# An antibody Fv against excinuclease ABC subunit C

The binder covered a surface of excinuclease ABC subunit C, from Candidatus Nealsonbacteria, where strands rich in aromatic residues lie beside helices rich in arginine and lysine. The sequence used may represent a single domain of the protein.

Target: MYYIYILRWKRNNQFYIGYTNDLTRRIKQHKRGGCSELIYYEAYQSEKIARQRERKLKYYGSAWRALKKRIIA

Starting Fv: VH: EVQLVESGGSVVQPGRALRLSCAASGITISDYDMYWVRQAPGKGLEWLGYIDDEGGDTYYADSVKGRFTISRDNSKNTLYLQMNSLRIEDTAVYYCAKGLDPAVSPYLNMEVWGQGTTVTVSS VL: QSVLTQPRSVSGSPGQSVTISCTGTSSDVGFGFGVSWYQQHPGKAPKFMIYDVSIRESGVPDRFSGSKSGNTASLIISGLQAEDEADYYCSSRLNWFVLVFGGGTQLTVL

The predicted pose of the binder on its target:
């Protein structure tokens, strides 16, 4: 499975959008400093589709705004 | 201790290609975002692009997109910059840099820099 | 090439304080992507000084500090010393993929 995930950066409430094929390992790596929390993830069978999703979200355009309304509202 | 050493800089004619290397020690380069930056004589720093730590996707500044390619060889712990169709304005010192630990900050942070390698493009 | 505006030069006397500004837009510095500062002595590689606006890298003297207000980040150097004479660059993201440097500021210690 291939994942995209969203962290909230605790200091300033900014969002980090990432990709991984091993969500447990990657979240553990990010949380080592205690600076972020996992707030959302999506799982895909296709790496290509997960990477496309990540890139669309990382532009902070309409895809991100639509998702943010679902998870923050 | 983390150390980055660039090599491969030389004097070349316009239109030629050149590959730069950045040998890393003290880290595993696939664990970090790795960057290329250049500085023309008497000018400021210009970010060129990077290769990400997860999956190795690459991103480029518009000024070099389509001409330069960033890659890495994890077995040699070495970052590369392939520069094609070189122009006189590509004359610069080229630096590689290691990103900050992702647990510390998710933002662009070029924590450790090499000493640079000089590329001169002249006829 | 740079969208971040820094003064071309600043100067100060030993023991004084100087401020180096870095002005962007609401889309970069003002958006909160974080701001980093780099010091560069002549003929040397840049040295990472400050990240995330105000956090000093390990080994950086506490007389270097960073702040931000609106679209402008500031590097403040107190207790100026002769070795602080260098070029200083700010950086920020335009988006998650693209980084930009300021034009650089030459600090002279008189």
């Amino acid at each position: 499975m291939y994942y995209i995930y969203i962290l909230r950066w605790k200091r300033n409430n900014q969002f980090y959008i990432g990709y991984t094929n091993d969500l447990t390992r990657r979240i553990k790596q990010h949380k080592r400093g205690g600076c972020s929390e996992l707030i959302y993830y999506e799982a895909y069978q296709s790496e290509k589709i997960a990477r496309q999703r990540e890139r669309k979200l990382k532009y902070y355009g309409s895809a991100w705004r639509a998702l943010k309304k679902r998870i923050i509202a | 201790e983390v150390q980055l050493v660039e090599s491969g800089g030389s004097v070349v004619q316009p239109g030629r290609a050149l590959r730069l290397s950045c040998a890393a020690s003290g880290i595993t380069i696939s664990d970090y975002d790795m960057y290329w930056v250049r500085q023309a004589p008497g000018k400021g720093l210009e970010w060129l692009g990077y290769i990400d730590d997860e999956g190795g996707d690459t991103y480029y500044a518009d000024s070099v997109k389509g001409r330069f390619t960033i890659s890495r060889d994890n077995s040699k712990n070495t970052l590369y910059l392939q520069m094609n169709s070189l122009r006189i304005e590509d004359t610069a010192v080229y630096y590689c840099a290691k990103g900050l630990d992702p647990a510390v900050s998710p933002y662009l942070n070029m924590e450790v820099w090499g000493q640079g390698t000089t590329v001169t493009v002249s006829s | 090439q740079s969208v971040l505006t820094q003064p071309r030069s600043v100067s100060g006397s030993p023991g004084q304080s100087v401020t180096i500004s870095c002005t962007g837009t609401s889309s970069d510095v003002g958006f909160g992507f974080g701001v980093s500062w780099y010091q560069q002595h002549p003929g040397k590689a840049p040295k990472f000084m400050i990240y995330d606006v105000s956090i000093r890298e390990s080994g950086v003297p506490d007389r270097f500090s960073g702040s931000k207000s609106g679209n402008t980040a500031s590097l403040i150097i107190s207790g100026l010393q002769a070795e602080d004479e260098a070029d200083y660059y700010c950086s920020s993201r335009l988006n998650w993929f693209v980084l930009v440097f300021g034009g650089g500021t030459q600090l002279t210690v008189l």

All structures and binding outcomes described here are computed predictions, with no affinity measurements behind them. Numbering is sequential along each chain, and binder residues always carry the label heavy or light.

At the start, heavy D53, E54, D57 and D101 formed salt bridges with the target's helical arginines. Heavy P106 rested on target W9 and Y16, while light W96 and F97 lay against target K58 and its neighbors. Each design was built from the current lead and compared with it.

## Heavy CDR-H2 and CDR-H3

The first design, heavy G55S, gave a predicted gain in binding. The glycine had only grazed target R51, whereas serine packed against target Y19 and made a backbone hydrogen bond to R51. Heavy E54 and light W96 lost some packing, but a small polar side chain apparently made good use of the space beside Y19. This design became the current lead.

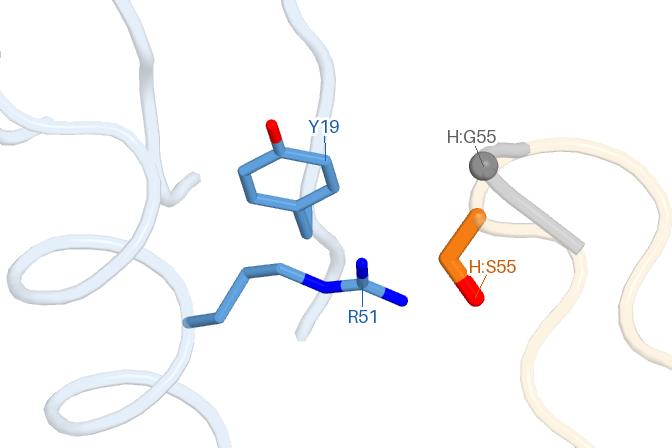
Heavy G55S beside target Y19 and R51, with the old side chain in gray, the new one in orange and target residues in blue. Here and below, any dashes link polar atoms that lie close in one sampled model; the description keeps to bonds found in a majority of the models.

Heavy P102G + light G32S + light F33S produced a large predicted loss. In the lead, heavy P102 had packed on target Q29 and made a backbone hydrogen bond to H30, while light G32 and F33 lay at target Q14. The variant could not be placed reliably on the target. Exchanging proline for glycine may have loosened CDR-H3, although no replacement could be blamed individually.

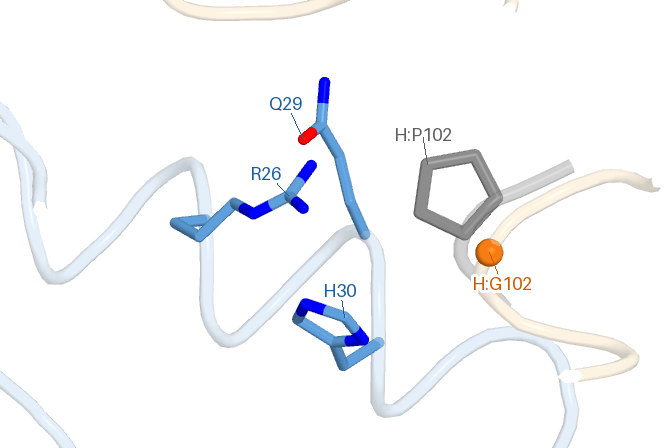
Heavy P102G with target R26, Q29 and H30.

## Light CDR-L3 and the basic helices

With light F97V, predicted binding was essentially unchanged. Valine packed against target K58 and Y59 just as phenylalanine had, suggesting that a modest hydrophobic group sufficed. The replacement was not kept at this stage.

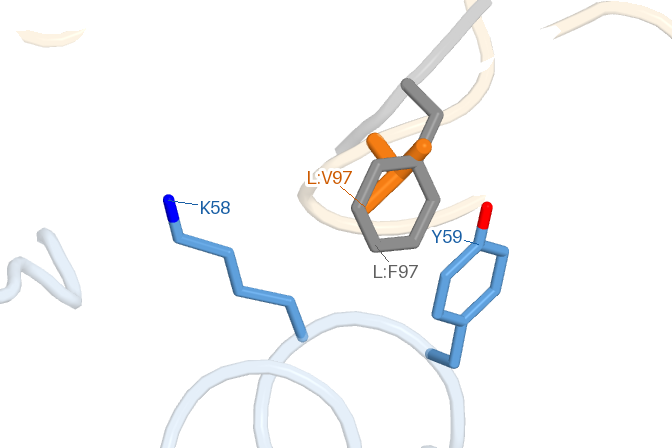
Light F97V with target K58 and Y59.

Heavy D57L + heavy P106K + light W96F brought a steep predicted loss. No dependable pose emerged. The replacements removed the salt bridges from heavy D57 to target R51 and R55, put a positive charge where proline had met target W9 and Y16, and shrank the ring lying on target Y16, I17 and K58. Any of these could have contributed.

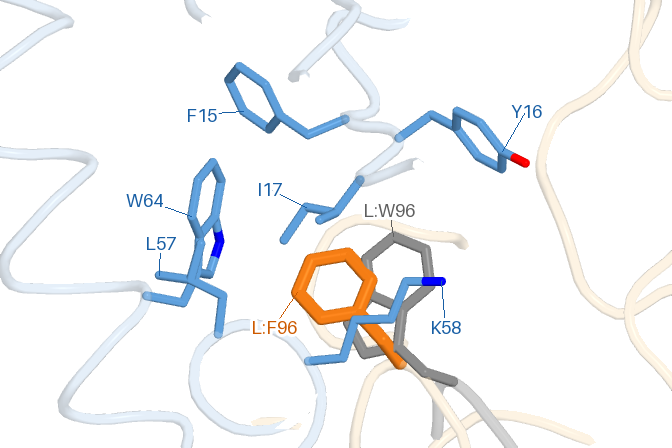
Light W96F among target F15, Y16, I17, L57, K58 and W64.

For heavy D31F + heavy D57E + light G32L, the result was a predicted loss. Heavy E57 preserved the salt bridges to target R51 and R55, and heavy F31, like the aspartate before it, merely brushed target Q29. Light L32 lost the glycine's backbone hydrogen bond to target Q14, and heavy Y107 lost its bond to the target F15 backbone. The added hydrophobic bulk seemed to offer little in return.

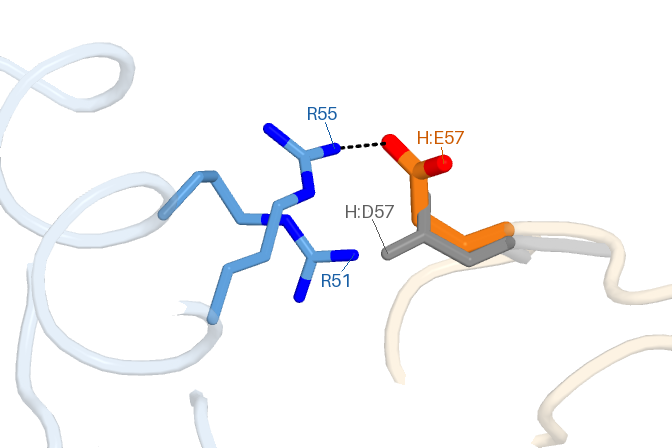
Heavy D57E with target R51 and R55.

## Heavy CDR-H2 at target T20

Heavy E54G + heavy S55F led to a large predicted loss. Heavy E54 had hydrogen-bonded to target T20 and formed salt bridges with R25 and R26, none of which a glycine side chain could supply. Phenylalanine may also have crowded the space at target Y19. The modelled pose was too uncertain to interpret.

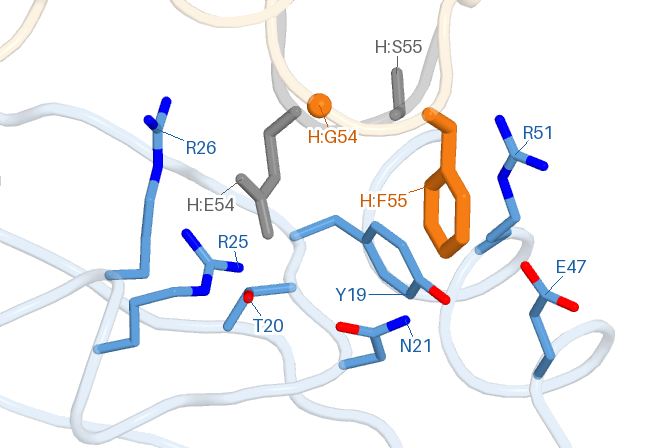
Heavy E54G + heavy S55F laid onto the earlier design's pose, with target Y19, T20, N21, R25, R26, E47 and R51.

A similarly large predicted loss followed heavy E54M + heavy D101V + light G32S. Again there was no reliable pose. Methionine approximated glutamate's length without its charge, and valine removed the salt bridge from heavy D101 to target R32. Stripping acids from opposite an arginine-rich helix was a plausible cause, though the light replacement could also have mattered.

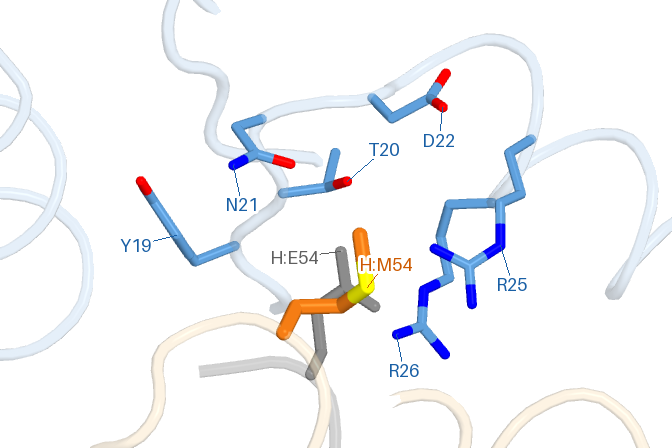
Heavy E54M with target Y19, T20, N21, D22, R25 and R26.

## Heavy CDR-H3 and light CDR-L3

Heavy D57Y + heavy Y107R + light F97W caused a severe predicted loss. The design gave up the acid facing target R51 and R55, enlarged the residue against K58 and Y59, and put arginine where tyrosine had contacted target Q14 and F15. Adding positive charge against a basic target probably hurt, but without a credible pose this remained conjecture.

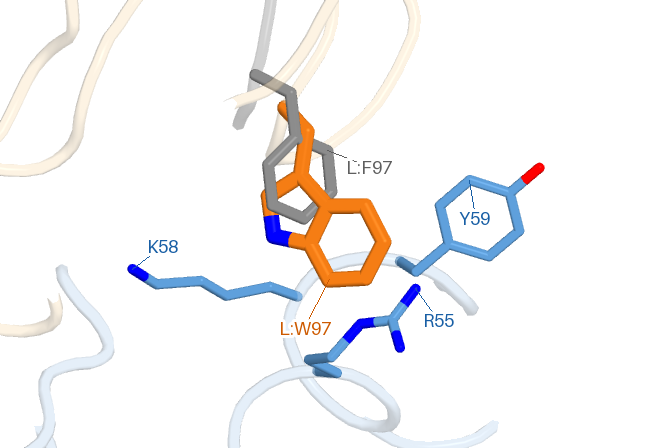
Light F97W with target R55, K58 and Y59.

Heavy Y107F + light F97V yielded a predicted gain. The tyrosine had packed on target Q14 and hydrogen-bonded to the F15 backbone. Phenylalanine gave up that bond but packed across target W9, Q14, F15 and Y16, and light R93 gained a hydrogen bond to Q14. Since light F97V alone had been neutral, the benefit probably came from the ring settling into this aromatic patch. Both replacements entered the current lead.

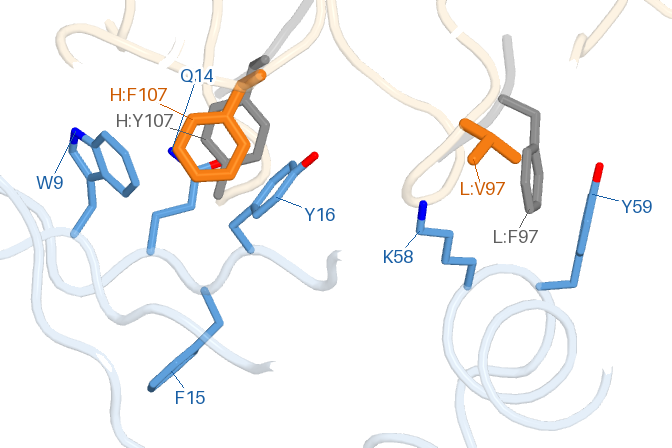
Heavy Y107F + light F97V with target W9, Q14, F15, Y16, K58 and Y59.

## The light-chain loops along the target strands

Light F33M + light V97E registered a predicted loss. Light M33 packed more closely on target Q14, and light E97 formed a salt bridge with target K58 and a hydrogen bond to Y59. However, heavy S55 no longer packed on target Y19, heavy Y59 left target Y59, and light R93 lost its bond to Q14. The new charge pair apparently did not repay these losses and the cost of shedding its water.

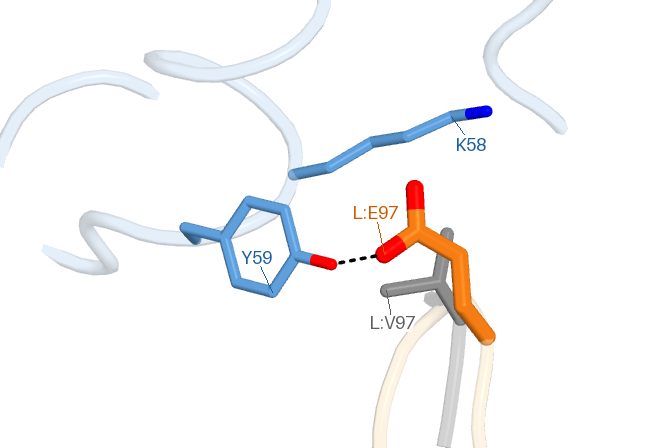
Light V97E with target K58 and Y59.

Another predicted loss came with heavy S55A + light D52E. Light E52 kept the salt bridge to target R11 and added a hydrogen bond to N12. Alanine, however, lost serine's packing on target Y19 and only skimmed R51, while heavy E54 lost its packing on target T20. This was consistent with a preference for serine at heavy 55, without isolating it.

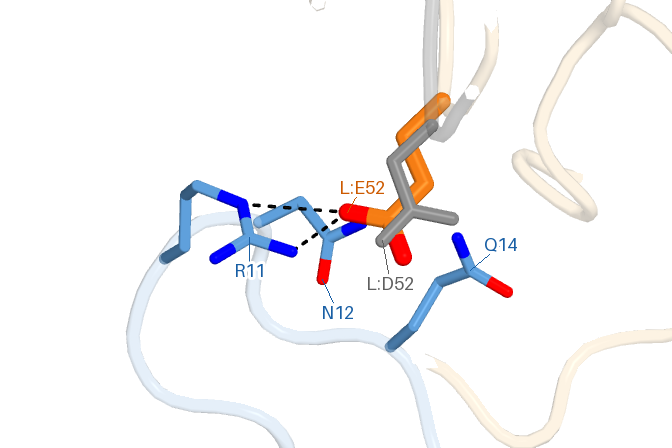
Light D52E with target R11, N12 and Q14.

Light R93Y + light W96N delivered a large predicted gain. Light Y93 retained the hydrogen bond to target Q14 and added packing there. Tryptophan at light 96 had bonded to the target F15 backbone and packed on I17, K58 and W64. Asparagine bonded to the backbones of both F15 and I17, paired main chain to main chain with K58, bonded to Y60 and packed on Y16. A small amide, able to donate and accept hydrogen bonds, plausibly suited this exposed strand edge, although removing the arginine's charge may also have helped. The pair became part of the current lead.

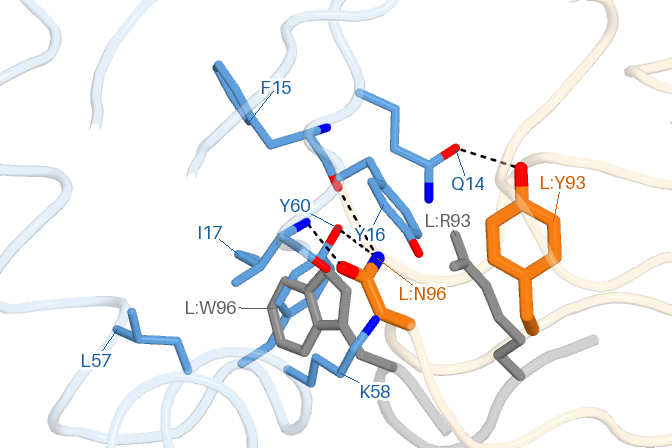
Light W96N + light R93Y with target Q14, F15, Y16, I17, L57, K58 and Y60.

## Light CDR-L1 beside target Q14

On its own, light G32D gave a large predicted loss. The glycine had made only slight contact with target Q14, and the variant had no trustworthy pose, so the contacts offered no explanation.

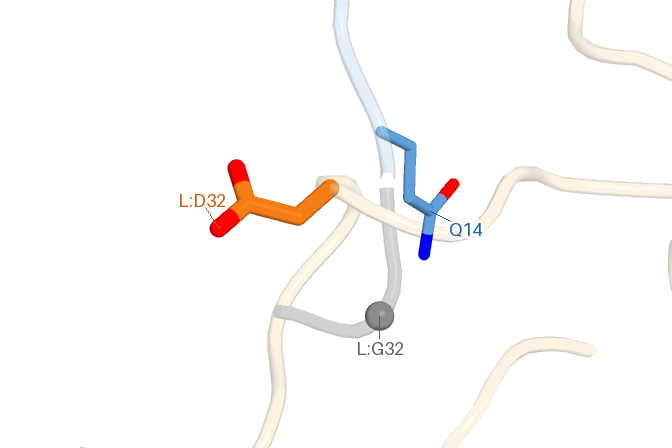
Light G32D laid onto the earlier design's pose, beside target Q14.

Heavy I29V + heavy E111D + light G32D likewise showed a large predicted loss. Neither heavy position had steady target contact before or after. Light D32 now met target F15 and formed a salt bridge with K68, while light Y93 lost target Q14 and light D52 lost its backbone bond to target R11. The binder appeared to have shifted, trading established contacts for new ones.

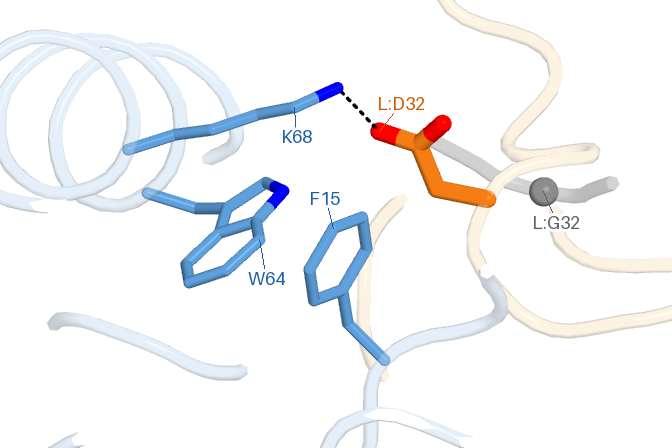
Light G32D with target F15, W64 and K68, the old binder laid onto the new pose.

Light G32D + light V53T + light Y93Q achieved a predicted gain. Light D32 made a backbone hydrogen bond to target N12, and light F33 packed on target Q14 and Y60. Light Q93 gave up the tyrosine's contacts with Q14, and neither it nor light T53 touched the target steadily. Removing the tyrosine may have let CDR-L1 accommodate aspartate, but a role for light T53 could not be excluded. All three replacements were kept.

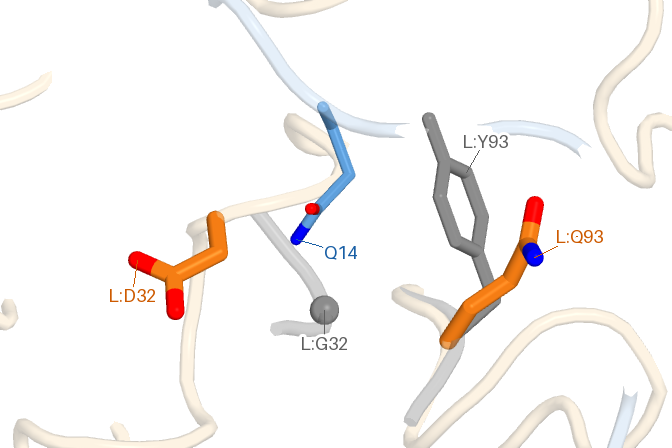
Light G32D + light Y93Q beside target Q14, the old binder laid onto the new pose.

## The whole interface

That design was the best overall, with a confidently modelled interface and a large predicted gain over the start. It carried heavy G55S + Y107F and light G32D + V53T + R93Q + W96N + F97V.

Final Fv: VH: EVQLVESGGSVVQPGRALRLSCAASGITISDYDMYWVRQAPGKGLEWLGYIDDESGDTYYADSVKGRFTISRDNSKNTLYLQMNSLRIEDTAVYYCAKGLDPAVSPFLNMEVWGQGTTVTVSS VL: QSVLTQPRSVSGSPGQSVTISCTGTSSDVGFDFGVSWYQQHPGKAPKFMIYDTSIRESGVPDRFSGSKSGNTASLIISGLQAEDEADYYCSSQLNNVVLVFGGGTQLTVL

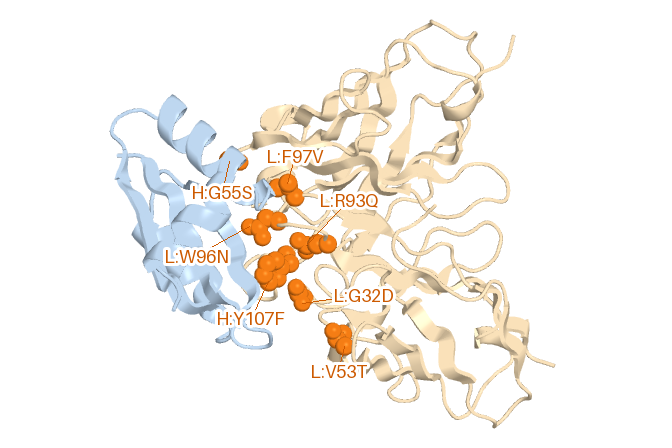
The final complex, with the target in pale blue, the binder in pale orange and side chains that differ from the start as orange spheres.

The predictions favored acids facing the target's arginines: heavy D53 and E54 at R25 and R26, heavy D57 at R51, heavy D101 at R32, and light D52 at R11. They favored serine at heavy 55 beside target Y19, proline at heavy 102 against target Q29, and heavy P106 and F107 on the aromatic patch around target W9 and Y16. In the light chain, the preferred arrangement placed a small amide at 96 against the target F15 and I17 backbone, with a modest hydrophobic residue at 97 on target K58 and Y59.

Designs that removed the acids, replaced the prolines or added positive charge were all predicted to lose binding, though always with other replacements present. The predictions also argued against adding an acid merely because a salt bridge was possible, and favored aspartate at light 32 only in the company of light T53 and Q93.